# Fitting a minibinder to ribosome-recycling factor

The target was ribosome-recycling factor from Nostoc sp., a protein that helps release ribosomes after translation. The binder was a helical miniprotein of 70 residues. Nothing here was measured in a lab: every structure and outcome is a computer prediction.

Target sequence: MKLAEAESKMQHTVEATQRAFNTIRTGRANASLLDKVLVDYYGSPTPLKSLANISTPDATTILIQPYDKSSLNIVEKAISLSDVGLTPSNDGAVIRLNIPPLTSDRRKELVKIAAKYAEEGRVAIRNIRRDAVDSIRKLEKNAEVSEDEAKDQQDKLQKLTNKYTARIDELLVEKEKDISTV

Starting binder: SDEVQKAQNAIKDLLKEMLQAKGISKEAKAEGARIHWNAVQVYENYDDPEDAVEEIEELYQQLYDLFASQ

Backbone model:
Amino acid sequence: MKLAEAESKMQHTVEATQRAFNTIRTGRANASLLDKVLVDYYGSPTPLKSLANISTPDATTILIQPYDKSSLNIVEKAISLSDVGLTPSNDGAVIRLNIPPLTSDRRKELVKIAAKYAEEGRVAIRNIRRDAVDSIRKLEKNAEVSEDEAKDQQDKLQKLTNKYTARIDELLVEKEKDISTV
Amino acid sequence: SDEVQKAQNAIKDLLKEMLQAKGISKEAKAEGARIHWNAVQVYENYDDPEDAVEEIEELYQQLYDLFASQ
Repeated sequence: MKLAEAESKMQHTVEATQRAFNTIRTGRANASLLDKVLVDYYGSPTPLKSLANISTPDATTILIQPYDKSSLNIVEKAISLSDVGLTPSNDGAVIRLNIPPLTSDRRKELVKIAAKYAEEGRVAIRNIRRDAVDSIRKLEKNAEVSEDEAKDQQDKLQKLTNKYTARIDELLVEKEKDISTV
Repeated sequence: SDEVQKAQNAIKDLLKEMLQAKGISKEAKAEGARIHWNAVQVYENYDDPEDAVEEIEELYQQLYDLFASQ
């Protein structure tokens, strides 16, 4: 296994680890939660997205600003009657939805899952390193590379292993922070 | 299709503009919302994109005429 091939496999492992992290849903505020809400707008069922600006000013808040100011109460009622499971807060100008935070138990569960995915990635990187070292030793035994070249390649391979292991560790810290910051 | 989505976005934007305007009657708002809802139904149920674009553009013109009459 060439050094460039080993690095490509390690990069692929980091990408697979990132994809695994992306399967962990945190339940953050997202305007798409309201995609299916219909408002009885003067007798016509109308998508909420056509009647209001919907934004996420922070991770736990959905802000709804009706274009027609007189529709504030009927928009609030439509959200209350919908299956989104969120209680609207109406201040006379805008409507806010607060996304409940994850429970402490659920956060602990998700952190454990993330840690498992990161460990699987680190194991895969260590296995790639082991296979590459075995290849280098075969080339040295067959006199296709010198002892000094084999040592130099092994040193470079260890540096790659450290680099990509550190990258997985960084991704885990970022994911743990994302899970904790709701 | 991209063209059907563009047509649907255009009628949505026109409804938004109408609802933000001053002096629009409740009856006109209700009719405008009904016209837009008809476009949503075309968008969700079309077979042929060219037919869907034509239908939505016709609804857009109806909404435009309604708004202009205010």

The starting design laid its first two helices against a patch of target strands, loops and helical turns. From binder helix 1, Lys12 rested on the target's Ser50, Lys16 and Gln20 on Tyr67, and Leu19 on Tyr41.

From binder helix 2, Lys29 lay against the target's Tyr41 and Tyr42 and formed a salt bridge with Asp68. Further along that helix, Ala30 met target Tyr42, Ala33 met Tyr41, and His36 hydrogen-bonded to Ser50. Binder Trp37 covered the target's Leu38, Pro45 and Pro47, sharing that last residue with binder Val40.

## 1. Leu15 to Phe, Gln20 to Asn, Val42 to Thr

In the starting binder, Leu15 only grazed target Ser50, Gln20 leaned on Tyr67, and Val42 had no stable contact. With the start as the point of comparison, the predicted binding outcome was a gain, and this mutant became the running best.

Phe15 reached target Leu51 and Tyr67, while Asn20 hydrogen-bonded to the Tyr67 backbone. Binder Lys29 also gained a hydrogen bond to target Ser70. Thr42 stayed out of the interface. The phenyl ring may have filled a hydrophobic gap, though no single mutation can take the credit.

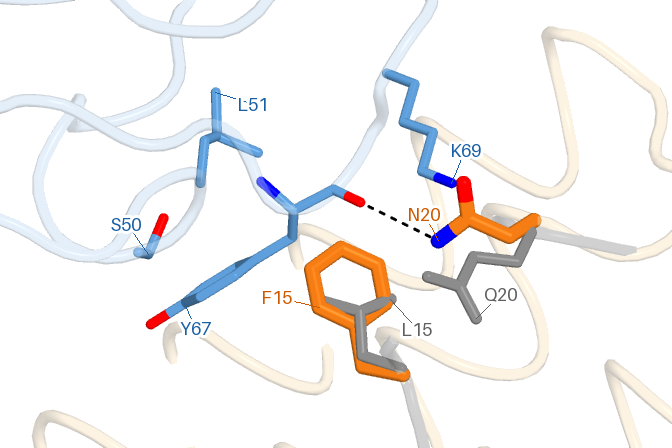
Leu15 to Phe and Gln20 to Asn near target Ser50, Leu51, Tyr67 and Lys69, with old side chains gray, new ones orange and target residues blue. Each close-up shows one of several predicted models, with close polar atoms joined by dashes; a bond that most other predictions lack is treated as absent in the text.

## 2. Phe15 to Ile, Leu19 to Tyr, Lys26 to Asn

Binder Phe15 had touched target Leu51 and Tyr67, Leu19 had touched Tyr67 and Asp68, and Lys26 had rested on Tyr42. This mutant's predicted binding fell far below the running best.

No reliable placement emerged. Removing a ring at position 15 while adding one at 19 may have spoiled the shape of helix 1's binding face.

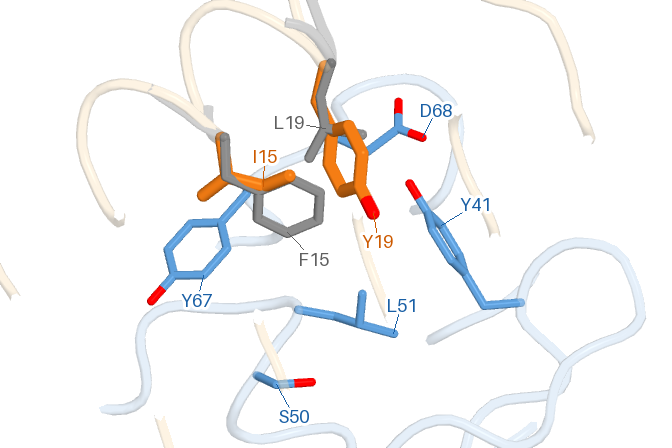
Leu19 to Tyr and Phe15 to Ile, overlaid on the earlier pose beside target Tyr41, Leu51 and Tyr67.

## 3. Lys16 to Arg

Binder Lys16 lay against target Tyr67, and arginine preserved its positive charge. For predicted binding, the swap was harmful.

Arg16 still touched Tyr67, so the contacts do not explain the loss.

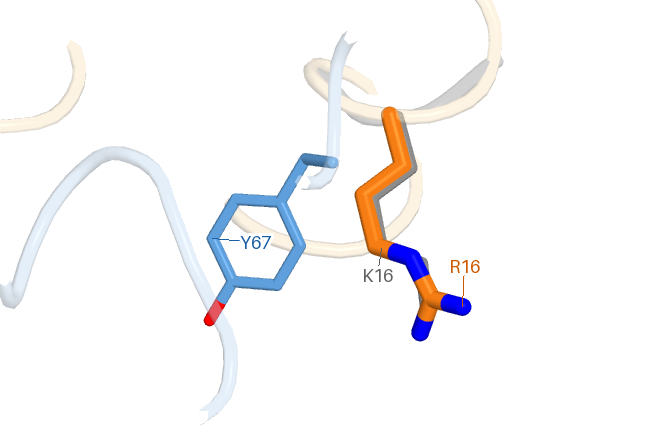
Lys16 to Arg beside target Tyr67.

## 4. Lys29 to Gln

Binder Lys29 ran along target Tyr41 and Tyr42, paired with Asp68 and hydrogen-bonded to Ser70. Against the running best, the computed binding outcome for glutamine was a large loss.

The binder could no longer be placed with confidence. Lysine offers a hydrocarbon stem to aromatic rings and a positive tip to an acid. Shorter, neutral glutamine probably could not do both jobs.

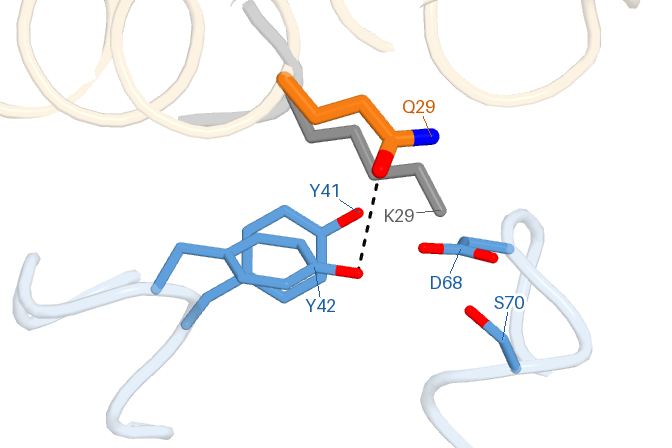
Lys29 to Gln among target Tyr41, Tyr42, Asp68 and Ser70.

## 5. Ala30 to Lys

Binder Ala30 only brushed target Tyr41, Tyr42 and Ser44. The lysine mutant outperformed the running best in predicted binding and took its place.

Lys30 settled against Tyr42, and the binder shifted. Its Phe15 moved from target Tyr67 to Tyr41, and its Leu19 exchanged Asp68 for Tyr41 and Leu51. Lysine's long, flexible chain plausibly suited the tyrosine ring, and the shift may have given helix 1 better hydrophobic partners.

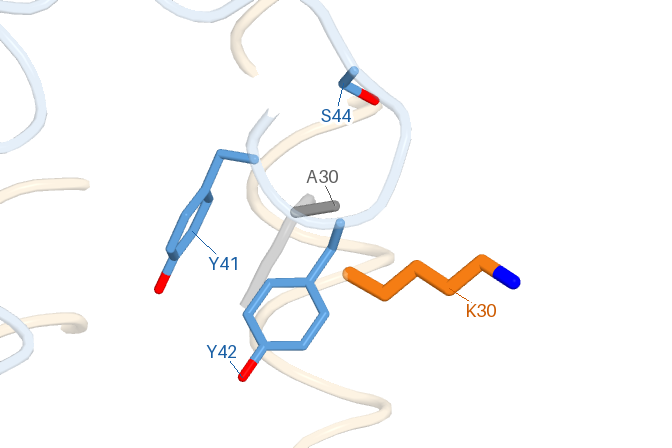
Ala30 to Lys beside target Tyr41, Tyr42 and Ser44.

## 6. Leu19 to Met, Ala33 to Asn, Val40 to Tyr

Binder Leu19 sat among target Tyr41, Leu51 and Tyr67, with Ala33 on Tyr41 and Val40 on Pro47. Together, these mutations were very harmful to modelled binding.

The prediction offered no trustworthy pose. Crowding is one possible cause, since positions 33 and 40 both grew where they already met the target.

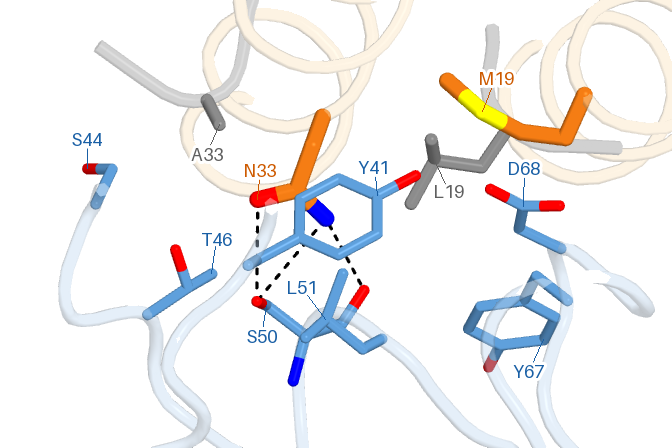
Leu19 to Met and Ala33 to Asn near target Tyr41, Leu51 and Tyr67.

## 7. Lys30 to Leu

Binder Lys30 rested on target Tyr42. Relative to the running best, the expected binding outcome for leucine was a loss.

Leu30 met target Ser44 instead. The binder shifted, pulling Phe15 and Leu19 off target Tyr41 and restoring several contacts seen with alanine at position 30. A branched, purely hydrophobic side chain apparently could not stand in for lysine.

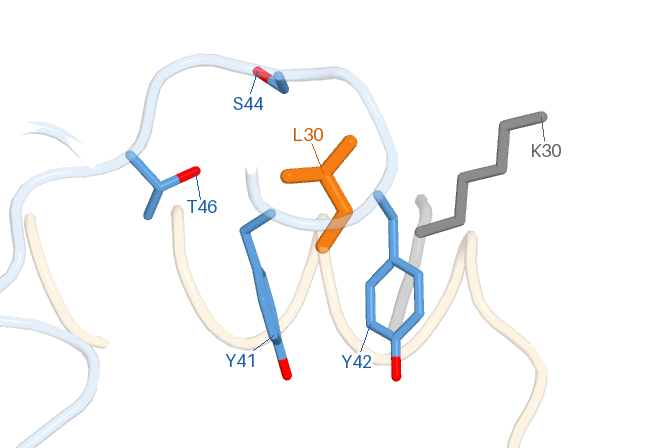
Lys30 to Leu near target Tyr41, Tyr42, Ser44 and Thr46.

## 8. Ala33 to Phe

Binder Ala33, with just a methyl group for a side chain, touched target Tyr41. The phenylalanine mutant underperformed the running best in predicted binding by a wide margin.

Its position on the target was uncertain. Aromatic rings can stack favorably, but helix 2 probably lay too close to Tyr41 to admit one.

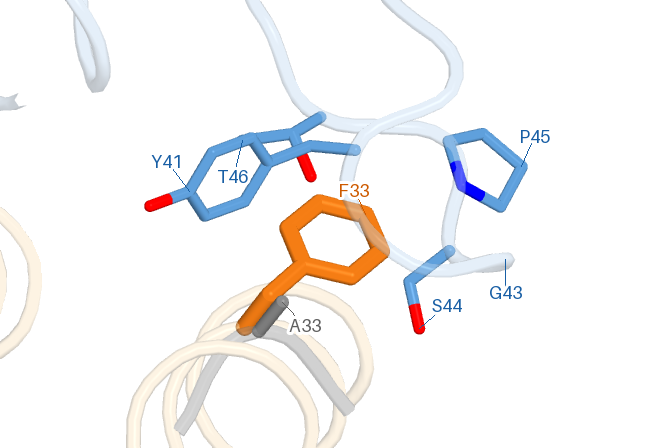
Ala33 to Phe, overlaid on the earlier pose near target Tyr41, Ser44, Pro45 and Thr46.

## 9. Ala33 to Tyr

Here the same binder alanine, facing target Tyr41, became a ring bearing a hydroxyl group. For predicted binding, this was severely harmful.

Again no dependable pose appeared. The chance of a hydrogen bond did not rescue the ring, which suggests that size was the problem and fits the earlier mutant containing Asn33.

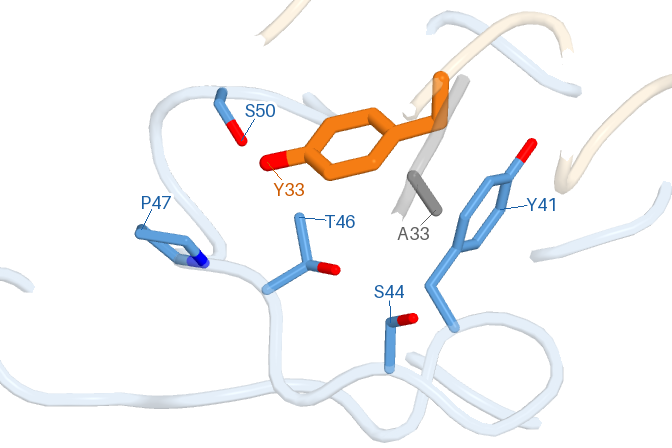
Ala33 to Tyr near target Tyr41, Thr46, Pro47 and Ser50.

## 10. Lys12 to Met, Lys29 to Ile, Trp37 to Phe

Binder Lys12 touched target Ser50, Lys29 held Tyr41, Tyr42 and Asp68, and Trp37 covered Leu38 and Pro45. The computed binding outcome was a large loss against the running best.

The binder landed on a different surface. Met12 met target Thr23, Ile29 met Ile113, and Phe37 lay in a patch including Ala16, Ala20 and Tyr117. Losing the Asp68 salt bridge may have helped unseat it, and the new hydrophobic contacts did not appear to compensate.

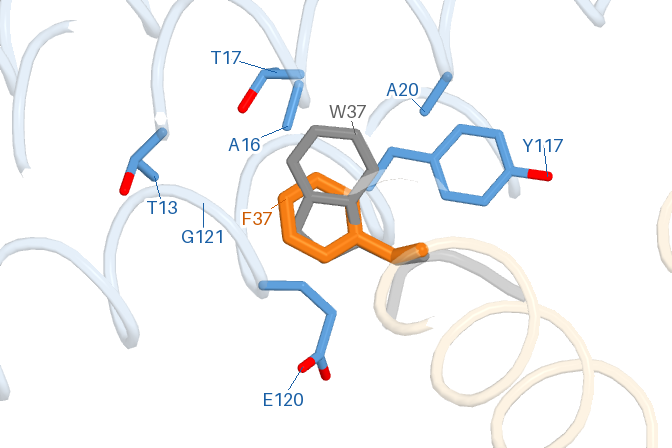
Trp37 to Phe, with the old binder overlaid on the new pose near target Ala16, Ala20, Tyr117 and Glu120.

## 11. Phe15 to Ala, Leu19 to Val, Lys26 to Ser

Each mutation shortened a side chain. Binder Phe15 and Leu19 had shared target Tyr41 and Leu51, while Lys26 touched Tyr42. The mutant's modelled binding trailed far behind the running best.

In a shifted pose, Ala15 had no lasting contact, Val19 touched target Tyr67 and Asp68, and Ser26 stayed on Tyr42. Binder Asn20 gained hydrogen bonds to the target backbone, but these seemingly could not replace the lost hydrophobic cover.

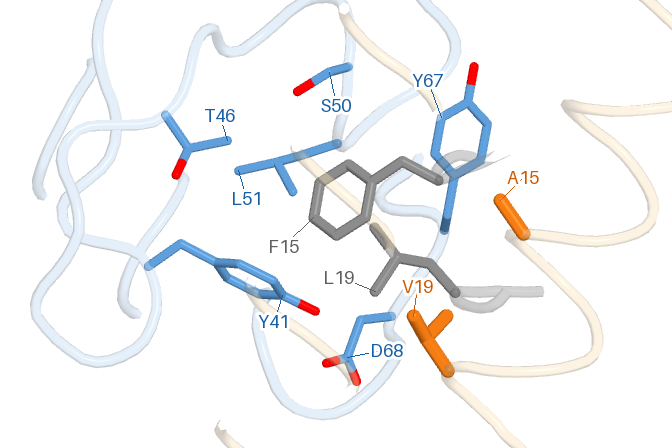
Leu19 to Val and Phe15 to Ala near target Tyr41, Leu51, Tyr67 and Asp68.

## 12. Phe15 to Leu, Lys26 to Arg, Lys30 to Phe, Arg34 to Leu

Binder Phe15 contacted target Tyr41, Ser50 and Leu51, both lysines leaned on Tyr42, and Arg34 skimmed Ser44. The combination was very damaging to predicted binding.

No convincing arrangement was found. The mutant gave up Phe15 and Lys30, both acquired in earlier gains, which may account for the drop, though the mutations cannot be separated.

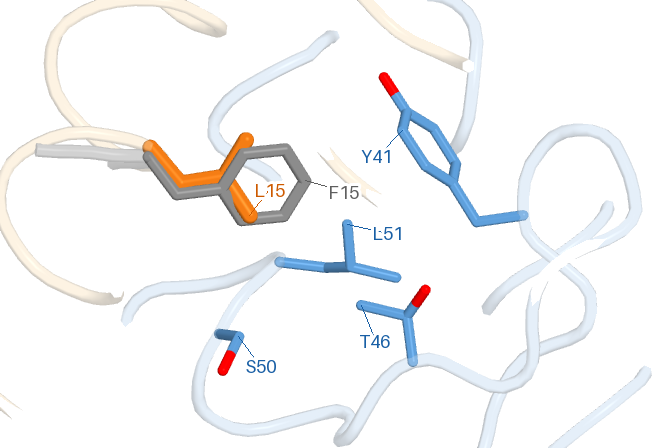
Phe15 to Leu, overlaid on the earlier pose beside target Tyr41, Thr46, Ser50 and Leu51.

## 13. Lys16 to Met, Asn20 to Phe, His36 to Gln

Binder Lys16 and Asn20 rested on target Tyr67, and His36 hydrogen-bonded to Ser50. Compared with the running best, the predicted binding outcome was a steep loss.

Met16 touched both Ser50 and Tyr67, but Phe20 hardly met Tyr67 and Gln36 only grazed Ser50. Binder Val40 also left target Pro47. Glutamine can form hydrogen bonds, yet it did not reproduce histidine's, which likely contributed.

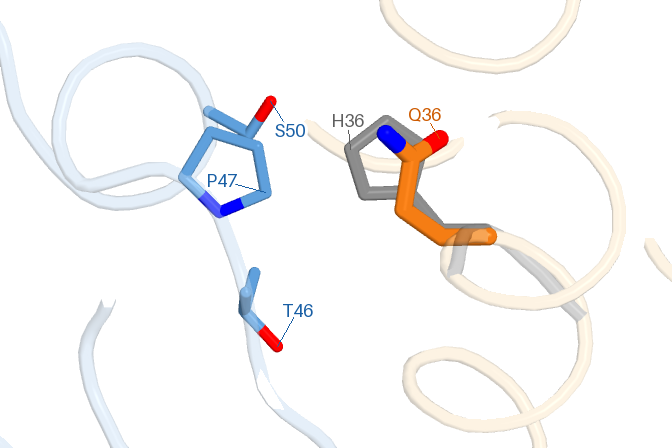
His36 to Gln beside target Thr46, Pro47 and Ser50.

## 14. Lys30 to Pro

Binder Lys30, lying on target Tyr42, was exchanged for compact, rigid proline. The mutant underperformed the running best in computed binding.

Pro30 touched Tyr42 and Ser44, but the binder shifted much as it had with leucine, taking Phe15 and Leu19 off target Tyr41. Merely touching Tyr42 thus seemed insufficient, and lysine's length or charge may have mattered. Proline can also strain a helix.

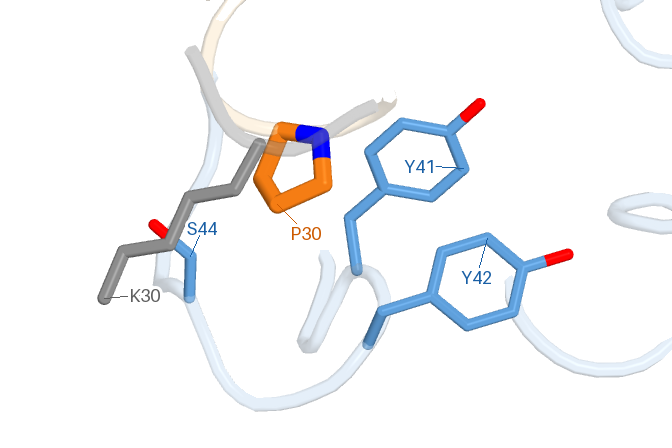
Lys30 to Pro, with the old binder overlaid on the new pose near target Tyr41, Tyr42 and Ser44.

## 15. Lys16 to Trp, Arg34 to Phe, Trp37 to Tyr

Binder Lys16 touched target Tyr67, Arg34 brushed Ser44, and Trp37 lay over Leu38 and Pro45. For modelled binding, these mutations were strongly harmful.

Trp16 reached target Asn53 and Tyr67, Phe34 found no stable partner, and Tyr37 sat on Pro47 and Ser50. The pose shifted, and binder Phe15 and Leu19 left target Tyr41. The new rings may have gained their contacts at the expense of the overall fit.

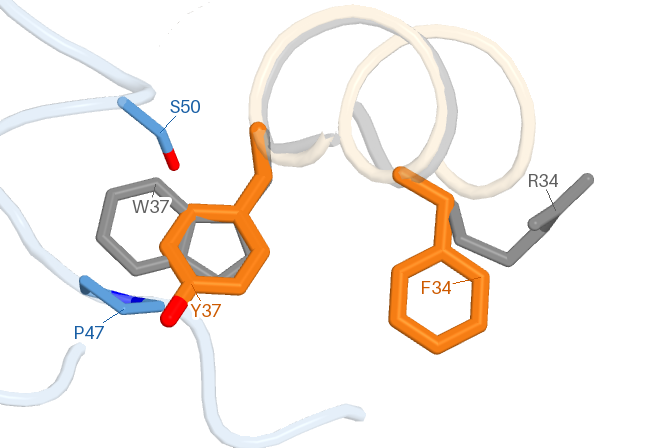
Trp37 to Tyr and Arg34 to Phe, with the old binder overlaid on the new pose near target Pro47 and Ser50.

## 16. Phe15 to Tyr, Leu19 to Gln, Asn20 to Tyr, Lys29 to Arg

Binder Phe15 and Leu19 covered target Tyr41 and Leu51, Asn20 touched Tyr67, and Lys29 paired with Asp68. The expected binding outcome was a large loss relative to the running best.

The pose was left unresolved. Polar groups at positions 15 and 19 would probably be costly to bury. Arginine kept the charge at 29, but its own effect is unknown.

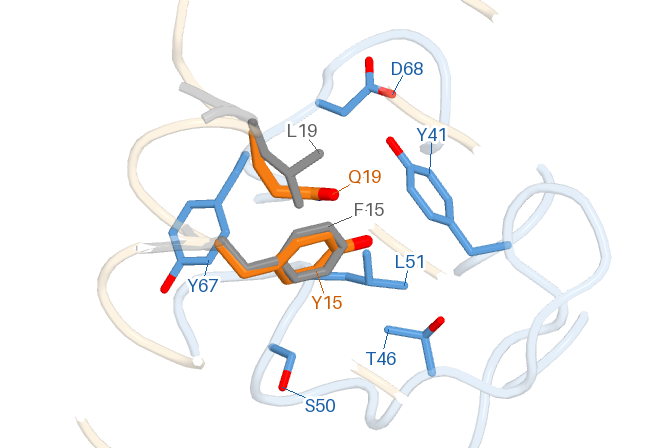
Leu19 to Gln and Phe15 to Tyr, overlaid on the earlier pose near target Tyr41, Leu51 and Tyr67.

## 17. Gln41 to Gly

The binder's Gln41 made no consistent contact with the target. The glycine mutant's predicted binding fell short of the running best.

Gly41 made none either, but target Pro47 exchanged binder Val40 for Trp37. Glycine tends to destabilize helices, so it may have loosened the stretch carrying those residues.

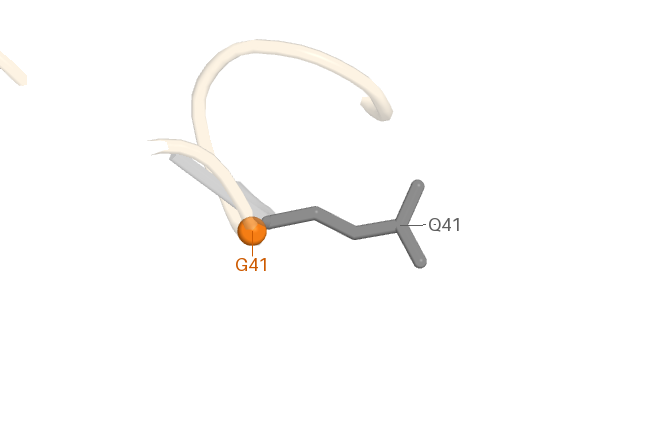
Gln41 to Gly, with the old binder overlaid on the new pose and no target residue near enough to draw.

## 18. Gln8 to Phe, Met18 to Phe, Asn20 to Ile, Asp51 to Glu

Of these binder residues, only Asn20 consistently touched the target, at Tyr67. For predicted binding, the set was beneficial, and it became the running best.

Ile20 stayed on Tyr67, and the other new residues remained outside the interface. Binder Phe15 traded target Tyr41 for Thr46, and Leu19 added Asp68. Binder Lys29 left Tyr41 but kept its salt bridge and regained the hydrogen bond to Ser70. Isoleucine may have offered the Tyr67 ring a better hydrophobic surface, although the other mutations could have helped through the binder's fold.

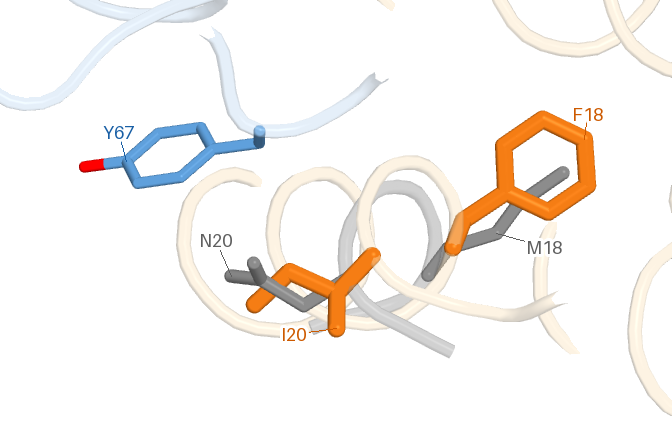
Asn20 to Ile and Met18 to Phe, shown with target Tyr67.

## The final design

That last mutant was the best overall, with a confidently modelled interface and far better predicted binding than the start. It carried Gln8 to Phe, Leu15 to Phe, Met18 to Phe, Gln20 to Ile, Ala30 to Lys, Val42 to Thr and Asp51 to Glu.

Final binder: SDEVQKAFNAIKDLFKEFLIAKGISKEAKKEGARIHWNAVQTYENYDDPEEAVEEIEELYQQLYDLFASQ

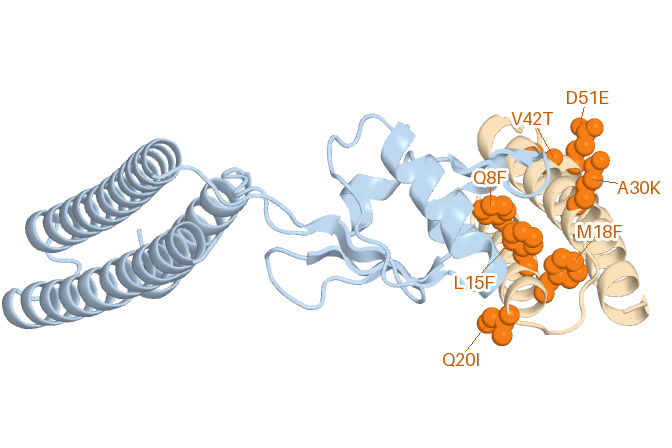
The whole final complex, with the target pale blue, the binder pale orange and side chains that differ from the start as orange spheres.

## What this target wants

On binder helix 1, the predictions favored a hydrophobic face: phenylalanine at 15 against target Thr46 and Ser50, leucine at 19 among Tyr41, Leu51 and Tyr67, and isoleucine at 20 on Tyr67. Those preferences came from combined mutations. A single swap showed that lysine was favored over arginine at 16.

The clearest evidence lay on binder helix 2. The predictions favored lysine at 29 to pair with target Asp68, lysine at 30 to lie along Tyr42, and a small alanine at 33 against Tyr41. The best design also kept binder Lys26 on target Tyr42, His36 hydrogen-bonded to Ser50 and Trp37 on Pro45, with a backbone hydrogen bond linking binder Arg34 and target Ser44. None of these last positions was mutated alone.

The predictions argued against rings at binder position 33, neutral residues at 29, leucine or proline at 30, and glycine at 41. More tentatively, they disfavored smaller or more polar side chains at 15 and 19.